Biochemist: The target is a DNA breaking-rejoining protein from Sphingomonadales, with this sequence: MVRHSFTAREGQTITIERAGDSPMPYFNLMPPGGQPGDQLVVGMMHDSNRWSGPAPVTGTYTAELYLRGAAKDEQRSVPYSLTVTVR

The starting binder is this nanobody: DVQLVESGGGLVQAGGSLRLSCAASGFTISDYNMYWGRQAPGKGREWVSGIYKIGGAIAYASSVKGRFTISRDNAKNTLYLQMNNLKPEDTALYYCVKLTATRDPSPDNPDDFLYWGQGTQVTVSS

Backbone model:
């Protein structure tokens, strides 16, 4: 799992976009101080390469990138490009 | 004992409306992020909408924004999806999802952290 942190203020729109049409790597979005189950975005429910929604609180957010299924079990290296926009 | 039971699906003509319900038991829905997802035949899963425990924040997929409304009734422990101006491309099995709060933050298999309902079928005819 690879983690990328960024800041957002409450009410700003977060957009996360993975380049290309591949469903991998998957991404989750963790809010500030979040624990497992608090993800704003759960990659397994989201086969699209893009998510957008409001920041519920001000603070540091974390995009979590991961592999699953055969790619994870075979320990594949998957190159990616991830764009995070806060507006 | 976690259980999610969806209802309210059916056959409706384009432009029509449906209200989906997800009755939850074994947990209090206001303590968790709750989601609606859908899957059309032969398609991947699509996230539709989420309602978050923090601040009650709500997000929608762009394909449904302005047409669908997620809500919850904490006294009834029930999640809702009001679907208006339905289109044939909205045809899918609709299901609600709960995340477990007790798993390793670096999950090896995220499927083990999801509770799924069996779903309710929505079919929109043109």
């Amino acid at each position: 799992m690879v983690r990328h942190s960024f800041t957002a203020r409450e009410g700003q729109t977060i957009t996360i976009e993975r380049a290309g049409d591949s469903p991998m790597p998957y991404f989750n979005l963790m809010p500030p101080g979040g624990q497992p189950g608090d993800q704003l975005v759960v990659g397994m429910m989201h086969d699209s390469n893009r998510w957008s929604g409001p920041a519920p609180v001000t603070g540091t957010y974390t995009a979590e990138l991961y592999l699953r299924g055969a790619a994870k079990d075979e320990q594949r290296s998957v190159p990616y490009s991830l764009t995070v926009t806060v507006r | 004992d976690v259980q999610l039971v969806e209802s309210g699906g059916g056959l409706v003509q384009a432009g029509g409306s449906l209200r989906l319900s997800c009755a939850a038991s074994g947990f209090t829905i206001s303590d968790y992020n709750m989601y609606w997802g859908r899957q059309a035949p032969g398609k991947g899963r699509e996230w539709v909408s989420g309602i978050y425990k923090i601040g009650g924040a709500i997000a929608y997929a762009s394909s449904v924004k302005g047409r669908f409304t997620i809500s919850r009734d904490n006294a009834k422990n029930t999640l809702y999806l009001q679907m208006n101006n339905l289109k044939p491309e909205d045809t899918a099995l609709y299901y609600c999802v709960k995340l477990t709060a007790t798993r390793d933050p670096s999950p090896d298999n995220p499927d083990d952290f999801l509770y799924w309902g069996q779903g309710t079928q929505v079919t929109v005819s043109s």

Structural biologist: All structures and outcomes here come from computed predictions, not from measurements of binding.

Biochemist: Numbering straight along each chain, the first design is Y52E/A101F, in the binder's CDR2 and CDR3. How does it fare?

Structural biologist: It is predicted to be deleterious, so the starting design remains the parent, the one that receives the next edits. Binder Y52 lies against target L40 and hydrogen-bonds to its backbone, while A101 only grazes target P36. The variant cannot be placed reliably, but losing the tyrosine seems the likelier cause.

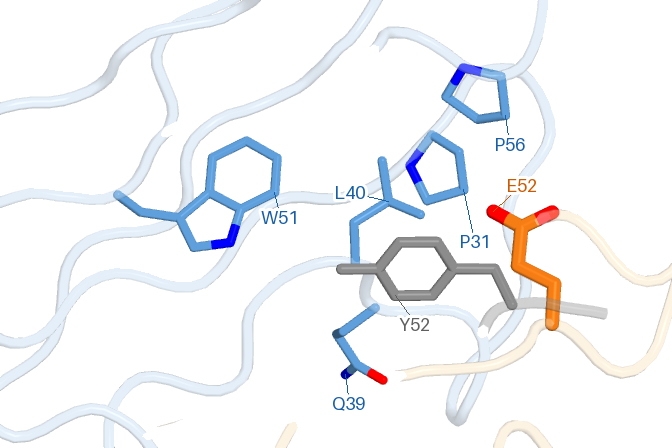
Y52E near target Q39, L40 and W51, with the old side chain gray, the new one orange and target residues blue. In every panel, a dashed line is a polar contact in that particular model; the text counts only contacts that most of the models share.

Biochemist: What about K53R/D108N, in the same two loops?

Structural biologist: That is predicted to boost binding and becomes the parent. R53 keeps the salt bridge to target D38. Position 108 trades its contacts with target K72 for hydrogen bonds to target R68, G69 and D73, while binder D104 now pairs with K72. A like-charge encounter between binder R45 and target R68 also disappears. The rearrangement may help, though neither edit can be credited alone.

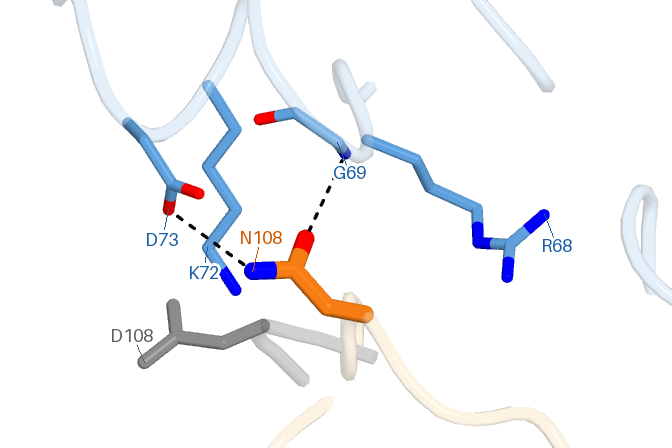
D108N with target R68, G69, K72 and D73, the old binder overlaid on the new pose.

Biochemist: And Y35N/Y52I, in CDR1 and CDR2?

Structural biologist: It comes out behind in the prediction. The two tyrosines hydrogen-bond to the target backbone at Q39 and L40, and rest against its M45 and L40. No dependable pose emerges, perhaps because asparagine is too short and isoleucine has no polar group to offer.

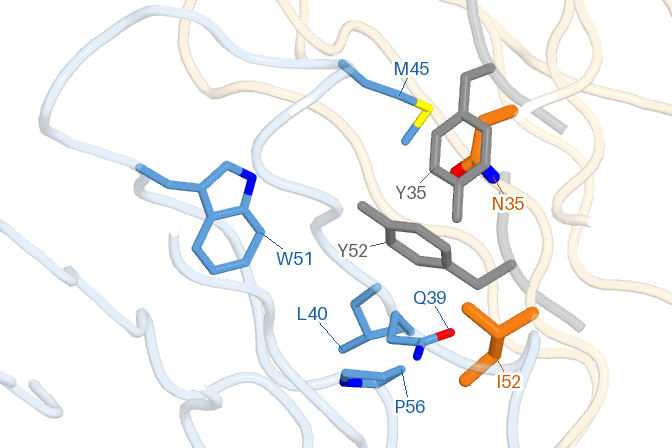
Y35N/Y52I near target Q39, L40 and M45.

Biochemist: What does Y52N/I54V do within CDR2?

Structural biologist: It is predicted to diminish binding sharply. The edits remove the ring that meets target L40 and shorten the side chain lying against target D38 and V57. Lost packing is a reasonable guess, but the new contacts are too uncertain to read.

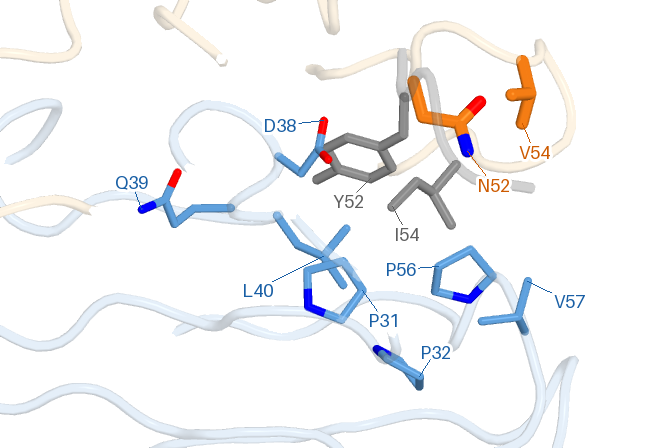
Y52N/I54V overlaid on the parent's pose, near target D38, L40 and V57.

Biochemist: How about I29V/G55K, in CDR1 and CDR2?

Structural biologist: This pair is predicted to be beneficial and is carried forward. Where glycine only brushes target P56 and V57, K55 packs against V57 and forms a salt bridge with target E10. Binder N33 gains a hydrogen bond to the backbone of target G37, although binder D104 loses its salt bridge. Position 29 has no stable target contact either way, so the lysine's reach and charge are the more plausible explanation.

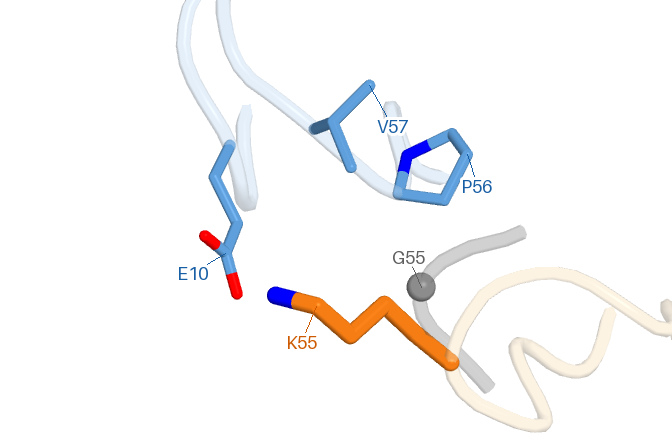
G55K with target E10, P56 and V57.

Biochemist: Next is R53G/T102V, in CDR2 and CDR3.

Structural biologist: That falls far behind the parent in the prediction, with no reliable placement. Glycine cannot replace the arginine's salt bridge to target D38 and may loosen the loop. T102 only skims target P36 and G37, making it the weaker suspect.

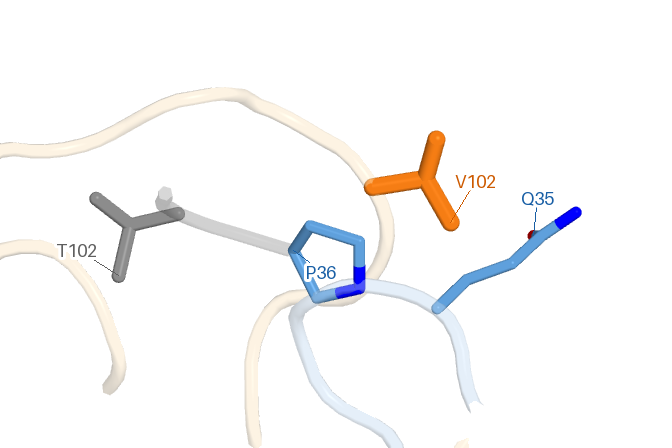
T102V overlaid on the parent's pose, near target Q35 and P36.

Biochemist: What happens with I54E/F113L, also in CDR2 and CDR3?

Structural biologist: It is predicted to be strongly deleterious. I54 nestles against target P31, D38 and P56, whereas glutamate hardly reaches P56 and may be repelled by D38. Meanwhile, L113 makes only glancing contacts where phenylalanine covers target V42 and M44. Either loss could matter.

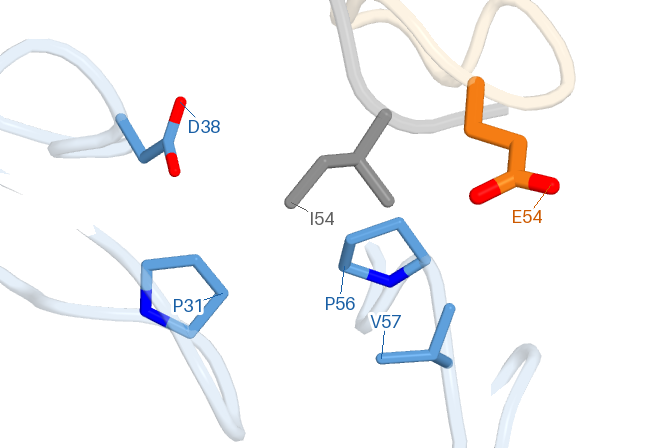
I54E among target P31, D38, P56 and V57.

Biochemist: And N33R/Y35K, both in CDR1?

Structural biologist: Predicted binding drops steeply. In the parent, N33 hydrogen-bonds to the target backbone at G37, D38 and Q39, and Y35 engages target Q39 and M45. Long, positive side chains probably fit this close approach poorly, though there is no trustworthy pose to confirm it.

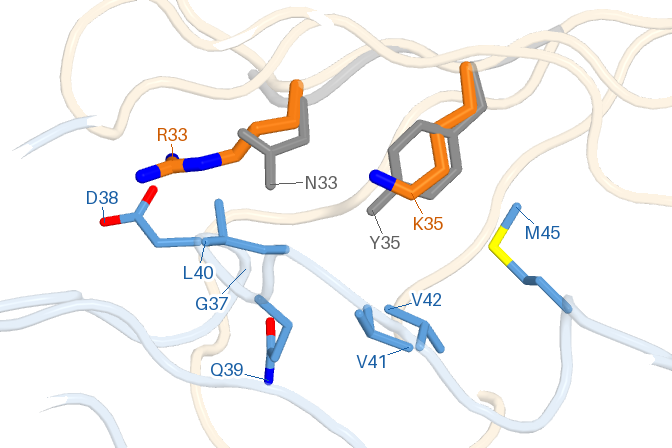
N33R/Y35K overlaid on the parent's pose, beside target G37 through V42 and M45.

Biochemist: What about Y52E/L114Y, with its second edit in CDR3?

Structural biologist: It comes out far behind in the prediction, and its position on the target is unresolved. The parent uses Y52 against target L40 and L114 against target M45. Both designs containing Y52E lose, suggesting that a carboxylate substitutes poorly for the ring, although each has a second edit.

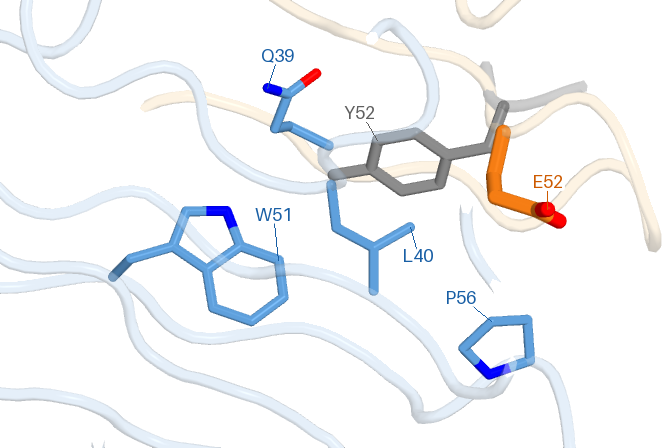
Y52E beside target Q39, L40, W51 and P56.

Biochemist: How does Y35F/A59R, in CDR1 and CDR2, compare?

Structural biologist: It is predicted to diminish binding greatly. Phenylalanine lacks the hydroxyl that presumably bonds to the backbone of target Q39, and arginine adds bulk where A59 sits against target W51. With no credible pose, a lost bond cannot be distinguished from crowding.

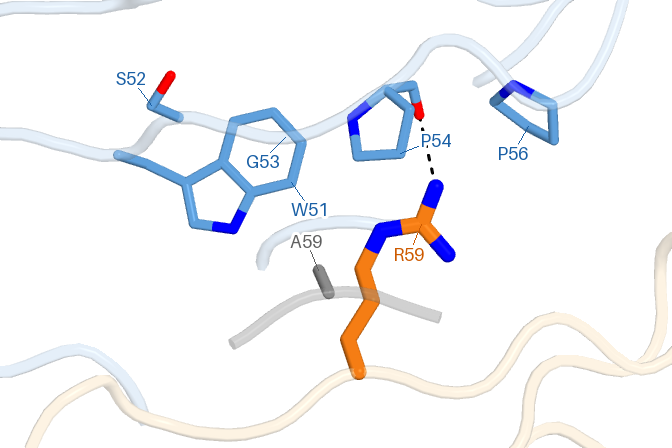
A59R near target W51, S52, G53 and P54.

Biochemist: And I58S/P107F, in CDR2 and CDR3?

Structural biologist: That is predicted to be neutral, so the parent stays. Either residue at 58 merely grazes target P54. P107 contacts target M44 and bonds through its backbone to target R68, while phenylalanine only brushes them. Those contacts appear dispensable.

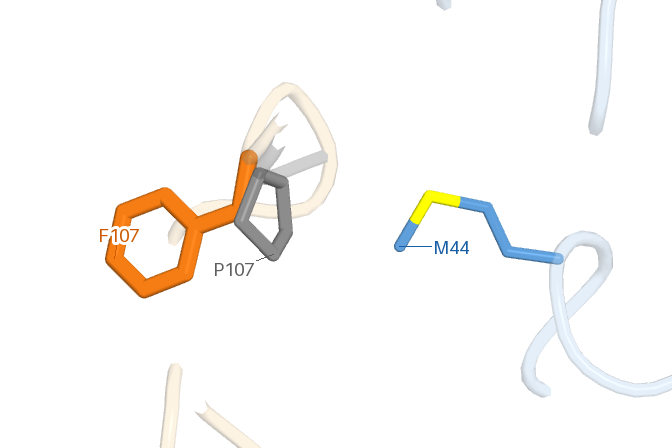
P107F beside target M44.

Biochemist: What does P105R/P107V do within CDR3?

Structural biologist: It comes out level in the prediction and is not kept. Position 105 gives up target M1 and N28 for a faint touch on P36, and position 107 moves from target M44 and R68 to M1. Nearby binder residues gain packing, so the loop may compensate by rearranging.

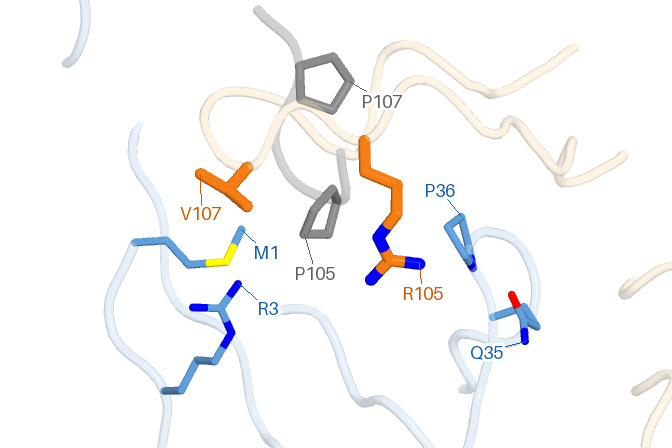
P105R/P107V with target M1, R3, Q35 and P36, the old binder overlaid on the new pose.

Biochemist: How about L99N/L114F, also in CDR3?

Structural biologist: It comes out ahead in the prediction and becomes the parent. N99 gives up leucine's contact with target V42 but stays against G37 and hydrogen-bonds to its backbone. F114 covers target V42 as well as the M45 that leucine already reaches. Binder W47 and Y52 also gain hydrogen bonds to target H46 and W51, respectively. The edits may be complementary, with an amide for exposed backbone and a ring for the hydrophobic patch.

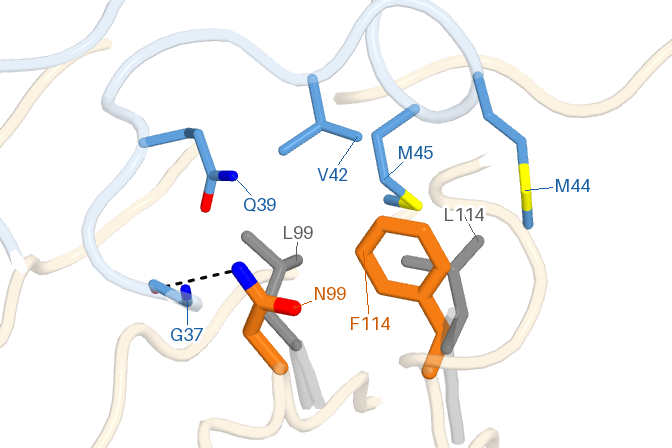
L99N/L114F with target G37, V42 and M45.

Biochemist: Staying in CDR3, what about D104M/P110E?

Structural biologist: Predicted binding is about the same, and the parent is retained. M104 reaches target M30 and P36 where aspartate has no stable partner. E110 forms a salt bridge with target K72 where proline only skims V42. The added contacts do not explain the lack of gain.

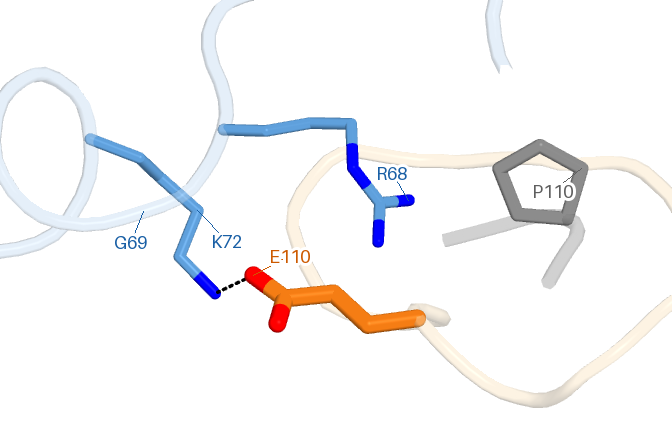
P110E with target R68, G69 and K72, the old binder overlaid on the new pose.

Biochemist: And Y52F/K55N, in CDR2?

Structural biologist: The prediction puts it far behind. F52 still lies against target L40, but the hydrogen bonds to that residue's backbone and to target W51 are gone. N55 bonds to the backbone of target P56 but loses the salt bridge to E10. The missing hydroxyl, the missing charge or both could be responsible.

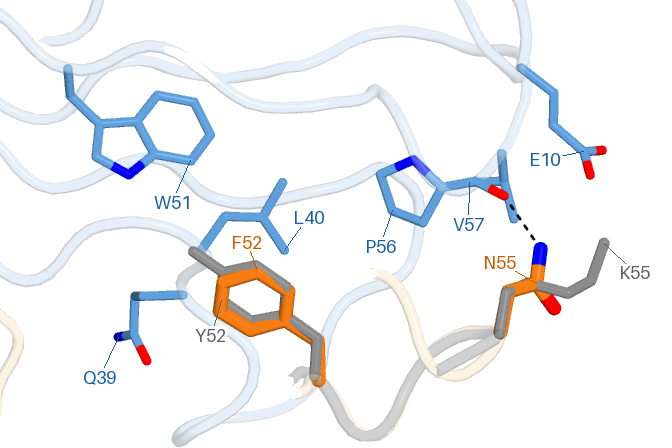
Y52F/K55N with target E10, L40, W51 and P56.

Biochemist: What happens with Y52F/R53G?

Structural biologist: It is predicted to be highly deleterious. These edits strip away the tyrosine hydroxyl and the charge that pairs with target D38. The design finds no convincing pose, plausibly because adjacent polar anchors vanish together.

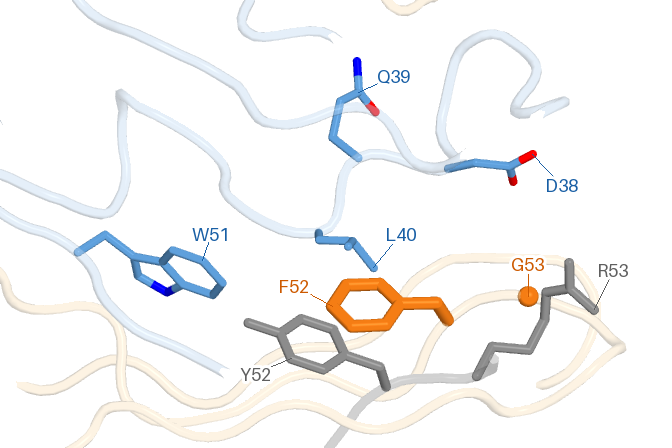
Y52F/R53G near target D38, Q39, L40 and W51.

Biochemist: How does Y52L/F114I fare?

Structural biologist: Binding is predicted to diminish substantially, and the pose shifts. L52 keeps contact with target L40 but loses the tyrosine's hydrogen bonds. I114 meets target V42 and M44 instead of V42 and M45. Hydrophobic contact at these positions seems insufficient to hold the parent's arrangement.

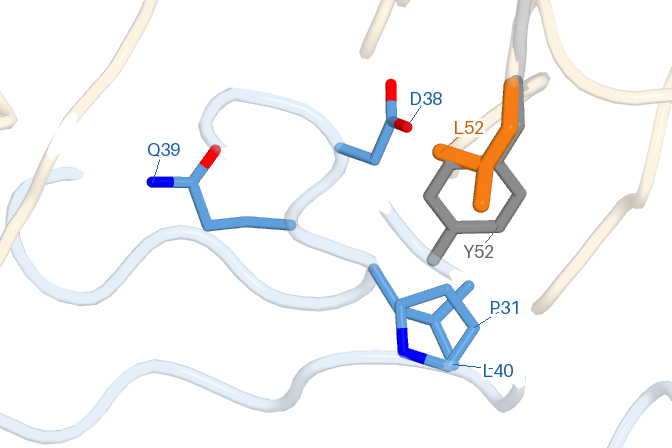
Y52L with target P31, D38, Q39 and L40, the old binder overlaid on the new pose.

Biochemist: And Y52W/N99I?

Structural biologist: That is predicted to be strongly deleterious, again with a shifted pose. W52 spreads across target L40, W51, P54 and P56, and I99 rests on target G37 and V42, but both positions lose their hydrogen bonds. Broader packing apparently fails to make up for that, even with new backbone bonds from binder N33 and Y35.

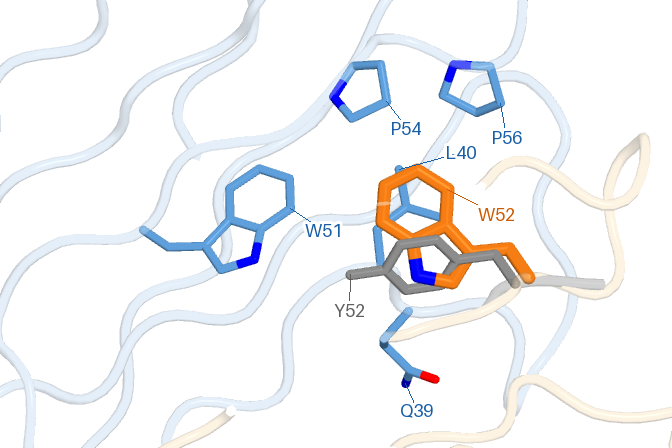
Y52W with target L40, W51, P54 and P56.

Biochemist: What about N108F/D111Y, in CDR3?

Structural biologist: It is neutral in the prediction, so the parent stands. N108 lies against target Y66 and K72, whereas F108 scarcely reaches target R68. Y111 loses aspartate's salt bridge to R68 and finds no lasting replacement. This stretch seems to contribute little in this parent.

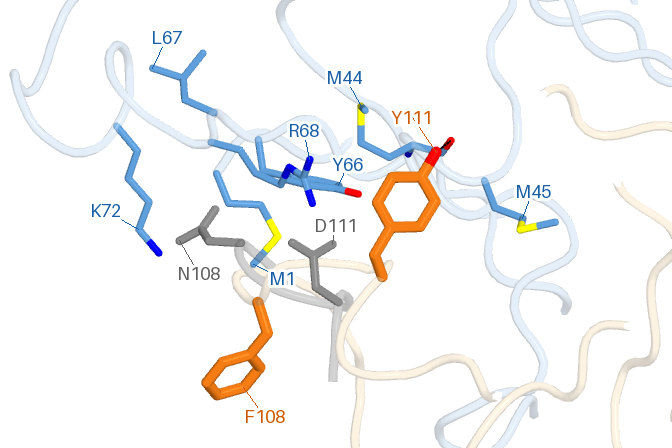
N108F/D111Y near target Y66, R68 and K72.

Biochemist: Which design is best overall?

Structural biologist: The one carrying I29V/K53R/G55K/L99N/D108N/L114F. It comes out far ahead of the start in the prediction, with moderate confidence in its modelled interface. Its sequence is: DVQLVESGGGLVQAGGSLRLSCAASGFTVSDYNMYWGRQAPGKGREWVSGIYRIKGAIAYASSVKGRFTISRDNAKNTLYLQMNNLKPEDTALYYCVKNTATRDPSPNNPDDFFYWGQGTQVTVSS

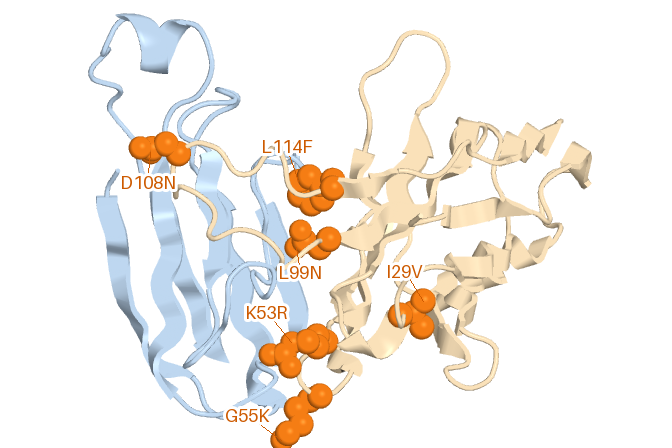
The whole final complex, with the target pale blue, the binder pale orange and side chains that differ from the start as orange spheres.

Biochemist: So what does this target want from a binder?

Structural biologist: The predictions favor hydrogen bonds to its exposed backbone from G37 to L40, supplied by binder N33, N99 and Y52. Every design replacing Y52 loses, even with another aromatic residue, although paired edits make each single-position lesson an inference. They also favor positive side chains at binder 53 and 55, facing target D38 and E10, with a hydrophobic isoleucine between them. Binder Y35, W47, V97, F114 and W116 provide aromatic and nonpolar packing around target M45, and a small A59 fits against target W51.

The predictions argue against acids at binder 52 or 54, glycine at 53, and long positive side chains at 33, 35 or 59. The CDR3 stretch from 104 to 111 tolerates varied chemistry, but extra contacts there do not necessarily improve predicted binding.